Designing a minibinder against a PqqD family protein

The target is a PqqD family protein from Ignavibacteriota.

Target sequence: MPQLNLLELISDDLIPVRKVQHEIINNFVVLKFKNSKKGFIDKLFFKNKKEVTYKIDLDEIGSFIWLLIDGKKSVNSLINFTSEKFGEKVEPVDQRVKLFLKQMNDNHLIILFKKEENKSINS

Starting binder sequence: MPEGERVREYEKDGVRITLIIDEKGRVKIIFEYNGKRSENRITLVNKDEDMDEVAFVIAMWFFRDFYMRVRRQ

Computed backbone of the complex, before any changes:
């Protein structure tokens, strides 16, 4: 069997939405979230803490991708915009964007969904 | 059968949001406000999560566009 292929795990037609707030500090995105459904670490280690704010610093490429996420752009669109912005710095761009999205999804920082394809139907 | 569709309705300030969710993670999102209606159909990818909560989060992203369009009329 081939190695785990991120391209097969995250289909190009999926669409992400953000689940958490962020700040921009020194031109980079810092993700901020509280003890909610995304508090799986708290559930394992700190099961009764009050609101704890978690921070995740994104690098330049991750910041760019995160800010593009709007519930409208597909994974394919995110790949195209990221390739246009960074060129060779981000190659192989499809794998890097999909890895980022997988990490965000696994940590419950985004939600992935598929929009149904429109079929022409008369009314 | 227990595998039927689930319906969740939310209403506040003249806005009605209806989510129709089946066991396969297909969701119909219906907004109604000021005599206008829209419908969006999506499929959830992560079916292990709370589908009601996940669908609602997605619906809120769609709702912003709907509400702004209706308010401008």
């Amino acid at each position: 069997m081939p190695q785990l292929n991120l391209l097969e795990l995250i289909s190009d037609d999926l669409i992400p939405v953000r689940k958490v707030q962020h700040e921009i500090i020194n031109n980079f995105v810092v993700l901020k979230f509280k003890n909610s459904k995304k508090g799986f670490i708290d559930k394992l280690f700190f099961k009764n803490k009050k609101e704890v704010t978690y921070k995740i610093d994104l690098d330049e490429i991750g910041s760019f991708i995160w800010l593009l996420i709007d519930g409208k752009k597909s994974v394919n669109s995110l790949i195209n915009f990221t390739s246009e912005k960074f060129g060779e710095k981000v190659e192989p761009v499809d794998q890097r964007v999909k890895l980022f999205l997988k990490q965000m999804n696994d940590n419950h920082l985004i939600i992935l969904f598929k929009k149904e394809e429109n079929k022409s139907i008369n009314s | 059968m227990p595998e039927g569709e689930r319906v969740r309705e939310y209403e506040k300030d003249g806005v009605r949001i209806t989510l129709i969710i089946d066991e396969k993670g297909r969701v119909k999102i219906i907004f109604e406000y000021n005599g206008k209606r829209s419908e969006n159909r999506i499929t959830l990818v992560n079916k292990d999560e709370d589908m009601d909560e996940v669908a609602f989060v997605i619906a809120m992203w769609f709702f912003r566009d709907f509400y702004m369009r209706v308010r401008r009329q």

All structures and binding effects here are computed, not measured, and may be mistaken.

What happens with V45→I, at a binder loop residue that rests against the target's L14, L112 and F113? The design is expected to bind about as well as the starting sequence, which remains the baseline. Isoleucine meets the same residues, and the binder's D65 gains contact with the target's K72. The extra methyl group seems to add little where valine already reaches the hydrophobic patch.

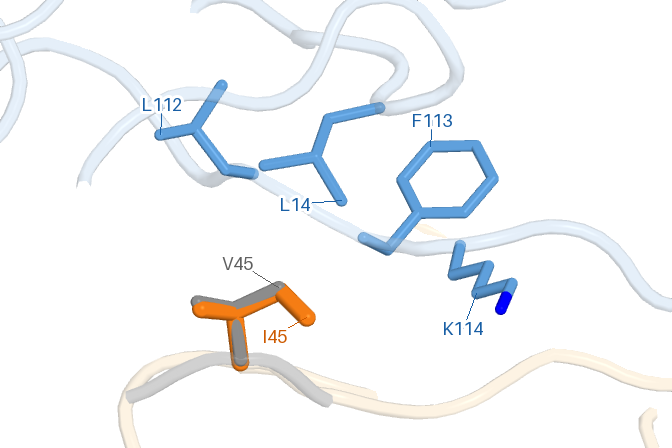
V45→I beside the target's L14, L112, F113 and K114, with the old side chain gray, the new one orange and target residues blue. Here and below, any dashes link polar atoms that lie close in one sampled model; only those that persist from model to model count as bonds in the text.

How does M51→Q fare, at a position in the binder's helix with no steady target contact? The result is expected to be a stronger binder and becomes the baseline. Glutamine makes no steady contact either, so the interface does not explain the gain. A polar side chain may simply suit this part of the helix better.

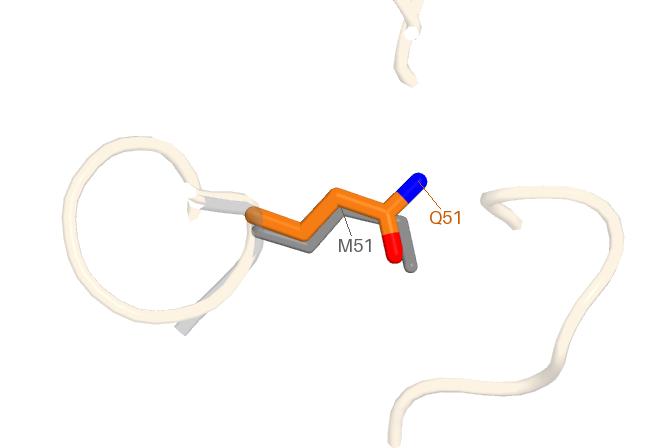
M51→Q, with no target residue close enough to be drawn.

What comes of R26→V in the binder's third strand, where arginine only grazes the target's E116? Predicted binding is essentially unchanged, and the baseline stays. Valine has no lasting contact with the target, which suggests that the arginine's brush with the acidic side chain is worth little.

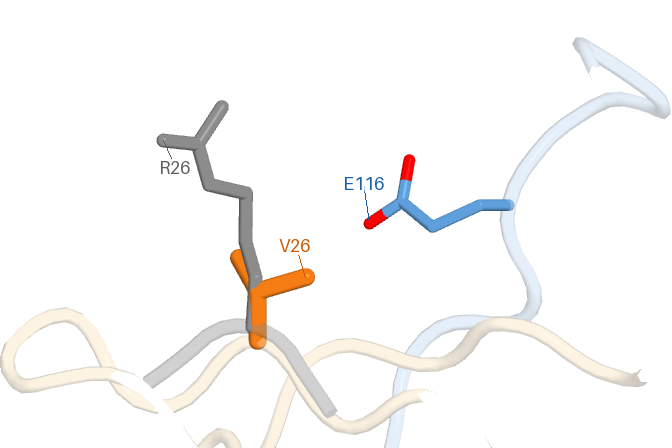
R26→V with the target's E116.

The binder's I42, in the fourth strand, lies against the target's F113, so what does I42→F do? This design is expected to be a weaker binder, and isoleucine stays. Phenylalanine still touches F113, but its larger, flat ring may fit the space less well than a branched aliphatic side chain.

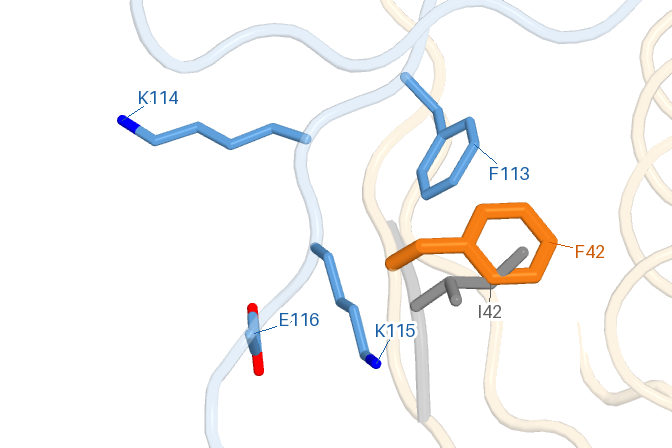
I42→F with the target's F113, K114, K115 and E116.

What if V45→I is paired with E53→L, when the baseline's V45 touches the target's L112 and F113 and its helix residue E53 skims the target's K19? A weaker binder is expected, and neither replacement is kept. I45 adds contact with the target's L14, while L53 has no steady partner. Since V45→I alone is neutral in the earlier trial, suspicion falls on E53→L, perhaps because it removes a negative charge near the lysine.

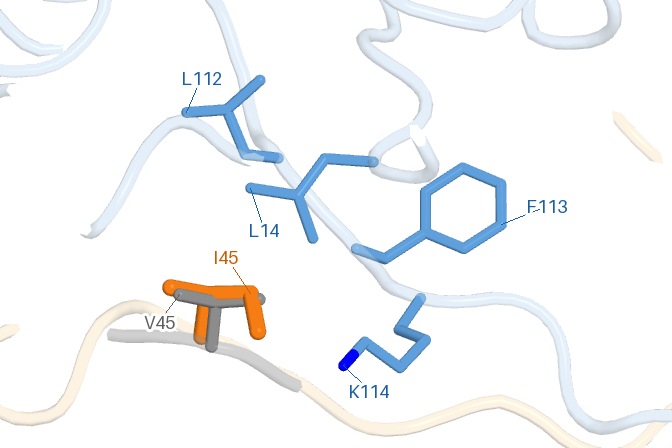
V45→I, one of the paired replacements, with the target's L14, L112, F113 and K114.

What is the effect of E49→N, where the binder's loop glutamate leans on the target's H108 and hydrogen-bonds to it? The variant is expected to be a weaker binder and is set aside. Asparagine hardly reaches H108, probably because it is too short to preserve the hydrogen bond.

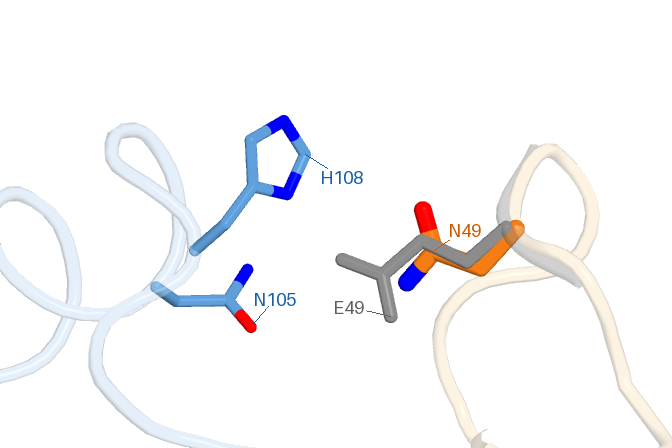
E49→N with the target's N105 and H108.

What follows from the charge reversal R41→E, at a binder residue in the fourth strand that touches the target's E116 and shares a backbone hydrogen bond with it? The design is expected to be neither a stronger nor a weaker binder, so R41 stays. Glutamate keeps both contacts. The pairing runs through the main chain, which likely explains the indifference to charge.

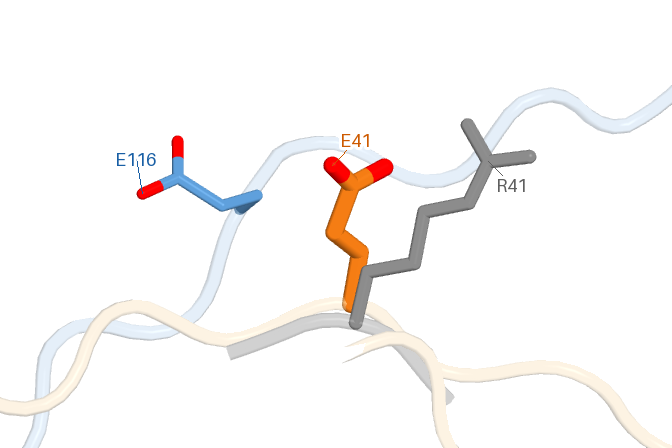
R41→E with the target's E116.

On the binder's helix, W61 lies against the target's V17, R18 and D70 and hydrogen-bonds to the R18 backbone, so how does W61→Q turn out? It is expected to give a far weaker binder and is dropped. The complex can no longer be modelled reliably, so there are no new contacts to describe. The broad aromatic ring probably provides an anchor that a slim, flexible amide cannot.

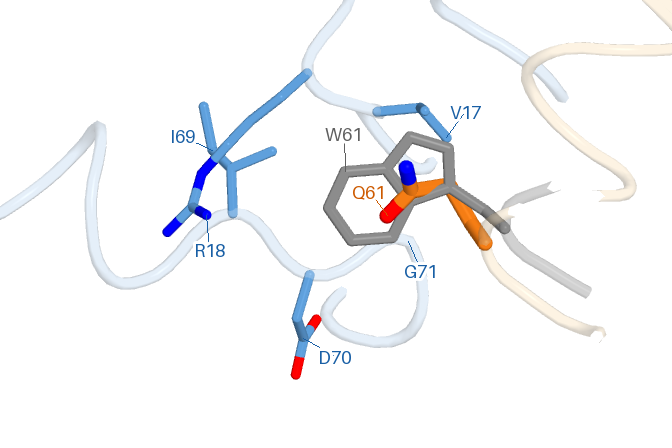
W61→Q with the target's V17, R18, I69, D70 and G71.

What about N40→D together with V57→I, when the binder's strand residue N40 has no steady partner and its helix residue V57 touches the target's I111? The pair is expected to make a stronger binder, and both enter the baseline. D40 forms a salt bridge with the target's K115, which the binder's I42 now also touches. I57 keeps I111 and reaches the target's K19. Charge pairing and fuller packing could each help, but this trial cannot separate them.

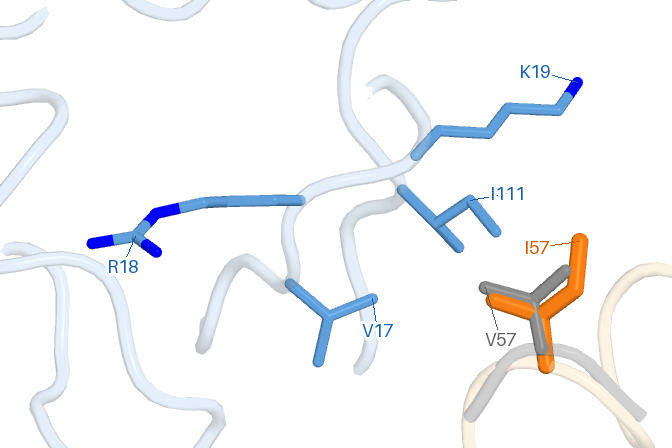
V57→I with the target's V17, R18, K19 and I111.

How does the design respond to F31→L, at a third-strand binder position with no lasting target contact? Binding is predicted to stay about level, and F31 is retained. Leucine does not engage the target either, and the fold apparently accepts either hydrophobic side chain.

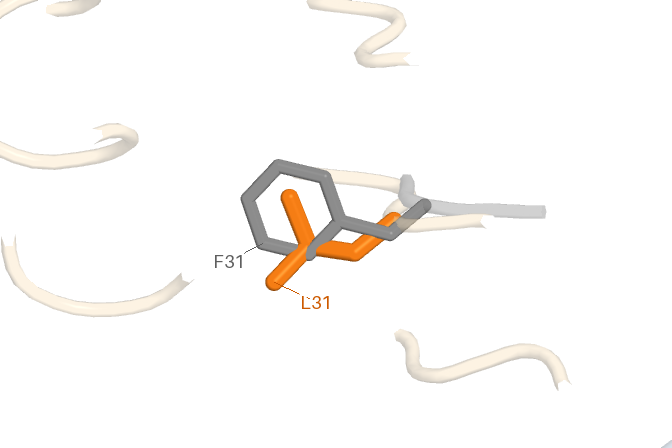
F31→L, with no target residue near enough to show.

What does W61→Y do to the binder, given the tryptophan's contacts with the target's V17, R18 and D70? A comparable binder is expected, and the baseline keeps tryptophan. Tyrosine touches the target's V17, D70 and G71 and preserves the hydrogen bond to the R18 backbone, although the binder's D40 and I42 lose hold of the target's K115. Set beside the glutamine trial, this suggests that the site suits an aromatic ring carrying a hydrogen-bond donor.

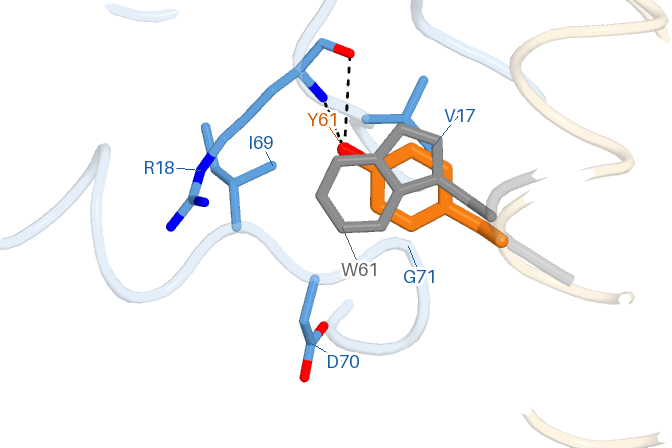
W61→Y with the target's V17, R18, I69, D70 and G71.

Where does F56→Y lead, at a binder helix position that makes no steady contact with the target? The design is expected to be a stronger binder and takes over as the baseline. Tyrosine also lacks a steady partner, so the contacts offer no explanation. Its hydroxyl may act indirectly, through the binder's own structure.

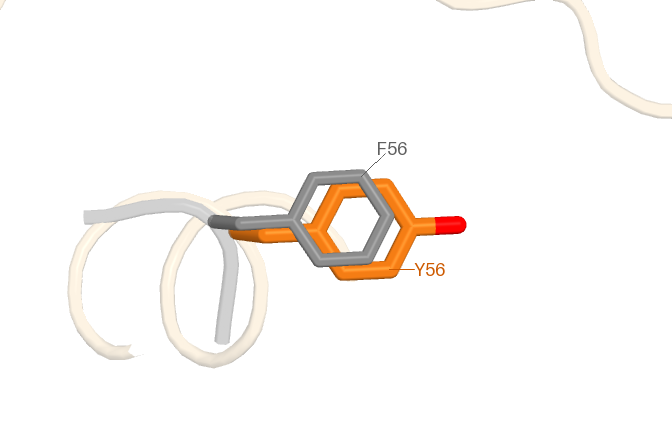
F56→Y, with no target residue within drawing range.

What results from R41→K with D48→L, when the binder's R41 pairs with the target's E116 and its loop residue D48 just brushes the target's H108? Together they are expected to yield a weaker binder, and both are discarded. K41 keeps the backbone bond and the contact with E116, while L48 has no steady partner. The earlier tolerance of glutamate at position 41 hints that leucine in the loop is the cost, though neither replacement is tested alone.

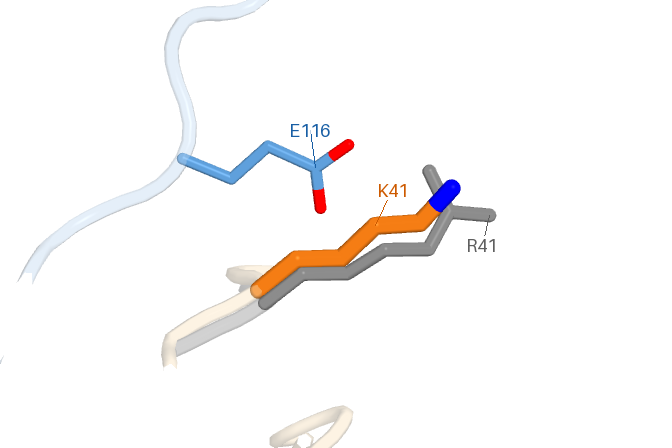
R41→K with the target's E116.

How does V54→N play out, where the valine on the binder's helix sits against the target's I111? A stronger binder is expected, and the replacement is carried forward. Asparagine still touches I111 and adds a hydrogen bond to the target's K19. The position seems to lie at the edge of the hydrophobic patch, where a small polar side chain can serve both neighbours.

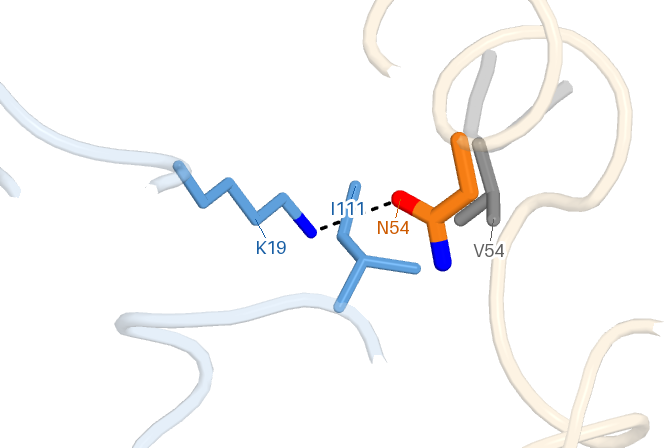
V54→N with the target's K19 and I111.

The binder's E49 now forms a salt bridge with the target's K19 as well as engaging H108, so what does E49→R bring? Expected binding is much the same, and glutamate stays. Arginine retains the H108 contacts and hydrogen-bonds to the target's N105, including its backbone, while the binder's D50 takes over the bridge to K19. Taken with the asparagine trial, this suggests that reach matters more than charge here.

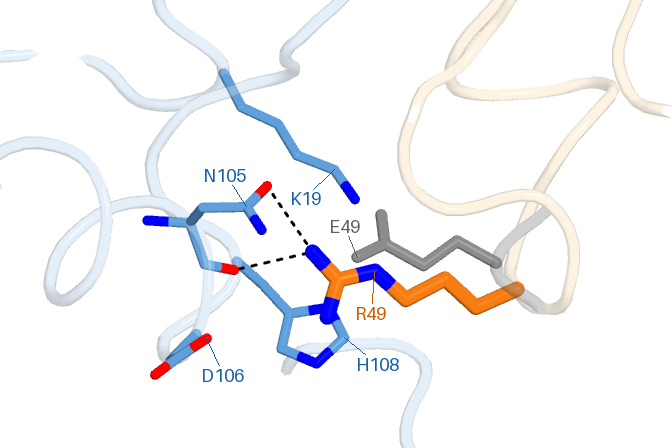
E49→R with the target's K19, N105, D106 and H108.

What happens with V45→E, when the baseline's valine touches the target's L14 and L112 and shares a backbone hydrogen bond with L112? The variant is expected to be an equally good binder, or nearly so, and is not adopted. Glutamate preserves all these contacts, perhaps by laying its methylene groups against the leucines and turning its charge toward water.

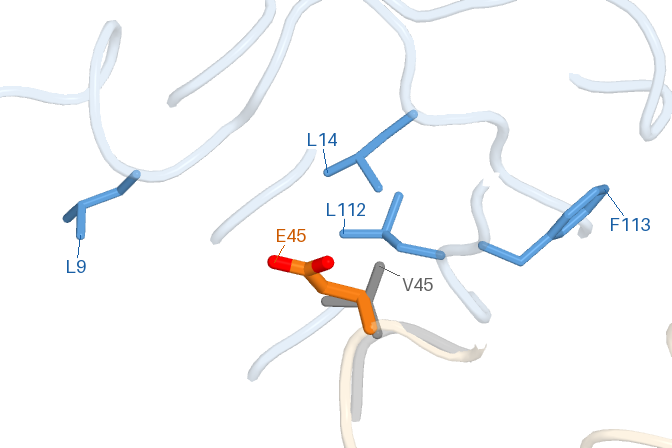
V45→E with the target's L9, L14, L112 and F113.

How do T43→D and W61→L fare together, when the binder's strand residue T43 pairs backbones with the target's K114 and its W61 covers the target's V17, R18 and D70? The combination is expected to be a weaker binder and is left behind. D43 keeps the backbone bond, but L61 touches only V17 and makes no bond to R18. The binder's I58 also loses the target's I111. Losing the ring is a plausible cause, though a cost from aspartate cannot be excluded.

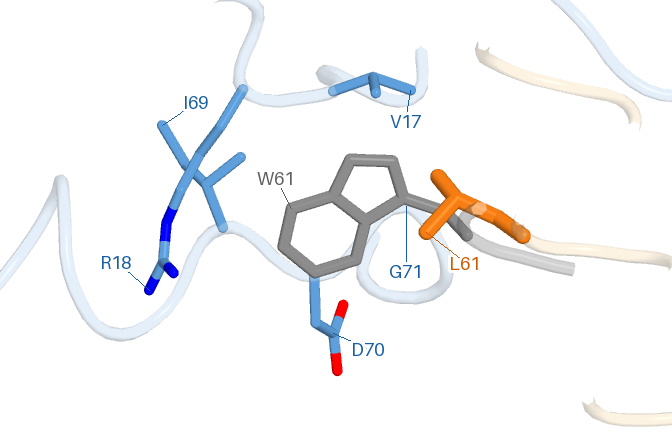
W61→L with the target's V17, R18, I69, D70 and G71.

What does T43→M do at that same binder position, where threonine's main chain bonds to the target's K114? No real change in binding is predicted, and the baseline stands. Methionine keeps the bond and touches the target's E116, and the binder's S38 and R69 reach the target's I121. Meanwhile the binder's D40 and I42 part from the target's K115, and its R41 stops resting against E116. These gains and losses may cancel.

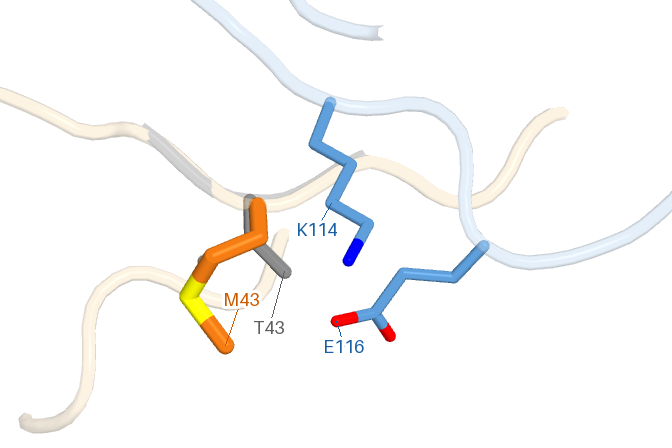
T43→M with the target's K114 and E116.

What comes of R41→H, where the binder's arginine lies alongside the target's E116, backbone bonded to backbone? The design is expected to be a similar binder, so arginine remains. Histidine holds both contacts, although the binder's I42 slips away from the target's K115. This again points to the main chain as the important part of position 41.

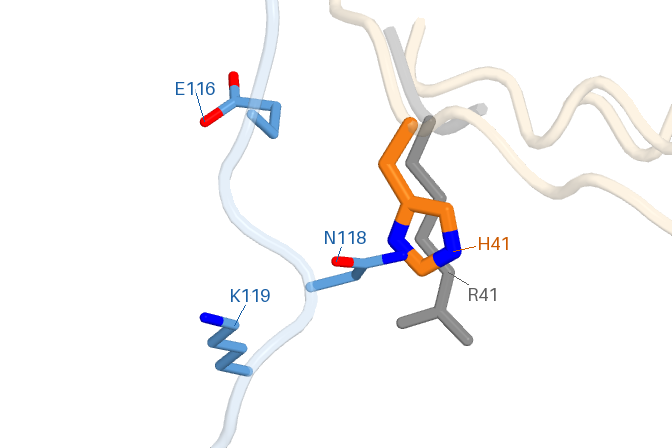
R41→H with the target's E116, N118 and K119.

Which design is best overall? It is the one carrying N40→D, M51→Q, V54→N, F56→Y and V57→I. It is expected to be a far stronger binder than the starting design, and its interface is modelled with confidence.

Final binder sequence: MPEGERVREYEKDGVRITLIIDEKGRVKIIFEYNGKRSEDRITLVNKDEDQDENAYIIAMWFFRDFYMRVRRQ

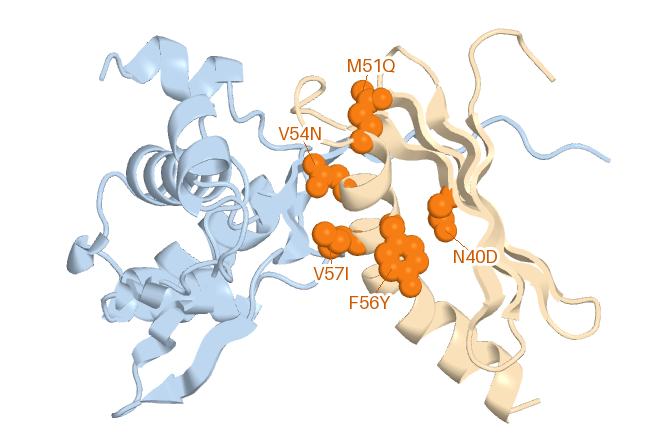
The final complex, with the target pale blue, the binder pale orange and side chains that differ from the start as orange spheres.

What does this target want from a binder? The predictions favor a strand and loop whose backbone at positions 41, 43 and 45 pairs with the target's E116, K114 and L112, with considerable freedom in those side chains. Beside them, the binder's hydrophobic I42, I57, I58 and F62 cover the target's I111 and F113. Position 61 does best with an aromatic hydrogen-bond donor, tryptophan or tyrosine, that reaches the backbone of the target's R18.

Around this core, the favored design offers polar partners to the target's lysines: D40 for K115, E49 and N54 for K19, and D65 for K72. A long polar side chain at 49 engages the target's H108, and N46 bonds to the target's N105. The roles of binder positions 46, 58, 62 and 65 rest on modelled contacts alone, while Q51 and Y56 are favored without steady contact. The predictions argue against glutamine at 61, phenylalanine at 42 and asparagine at 49, and, less certainly because the evidence comes from paired replacements, against leucine at 48, 53 or 61.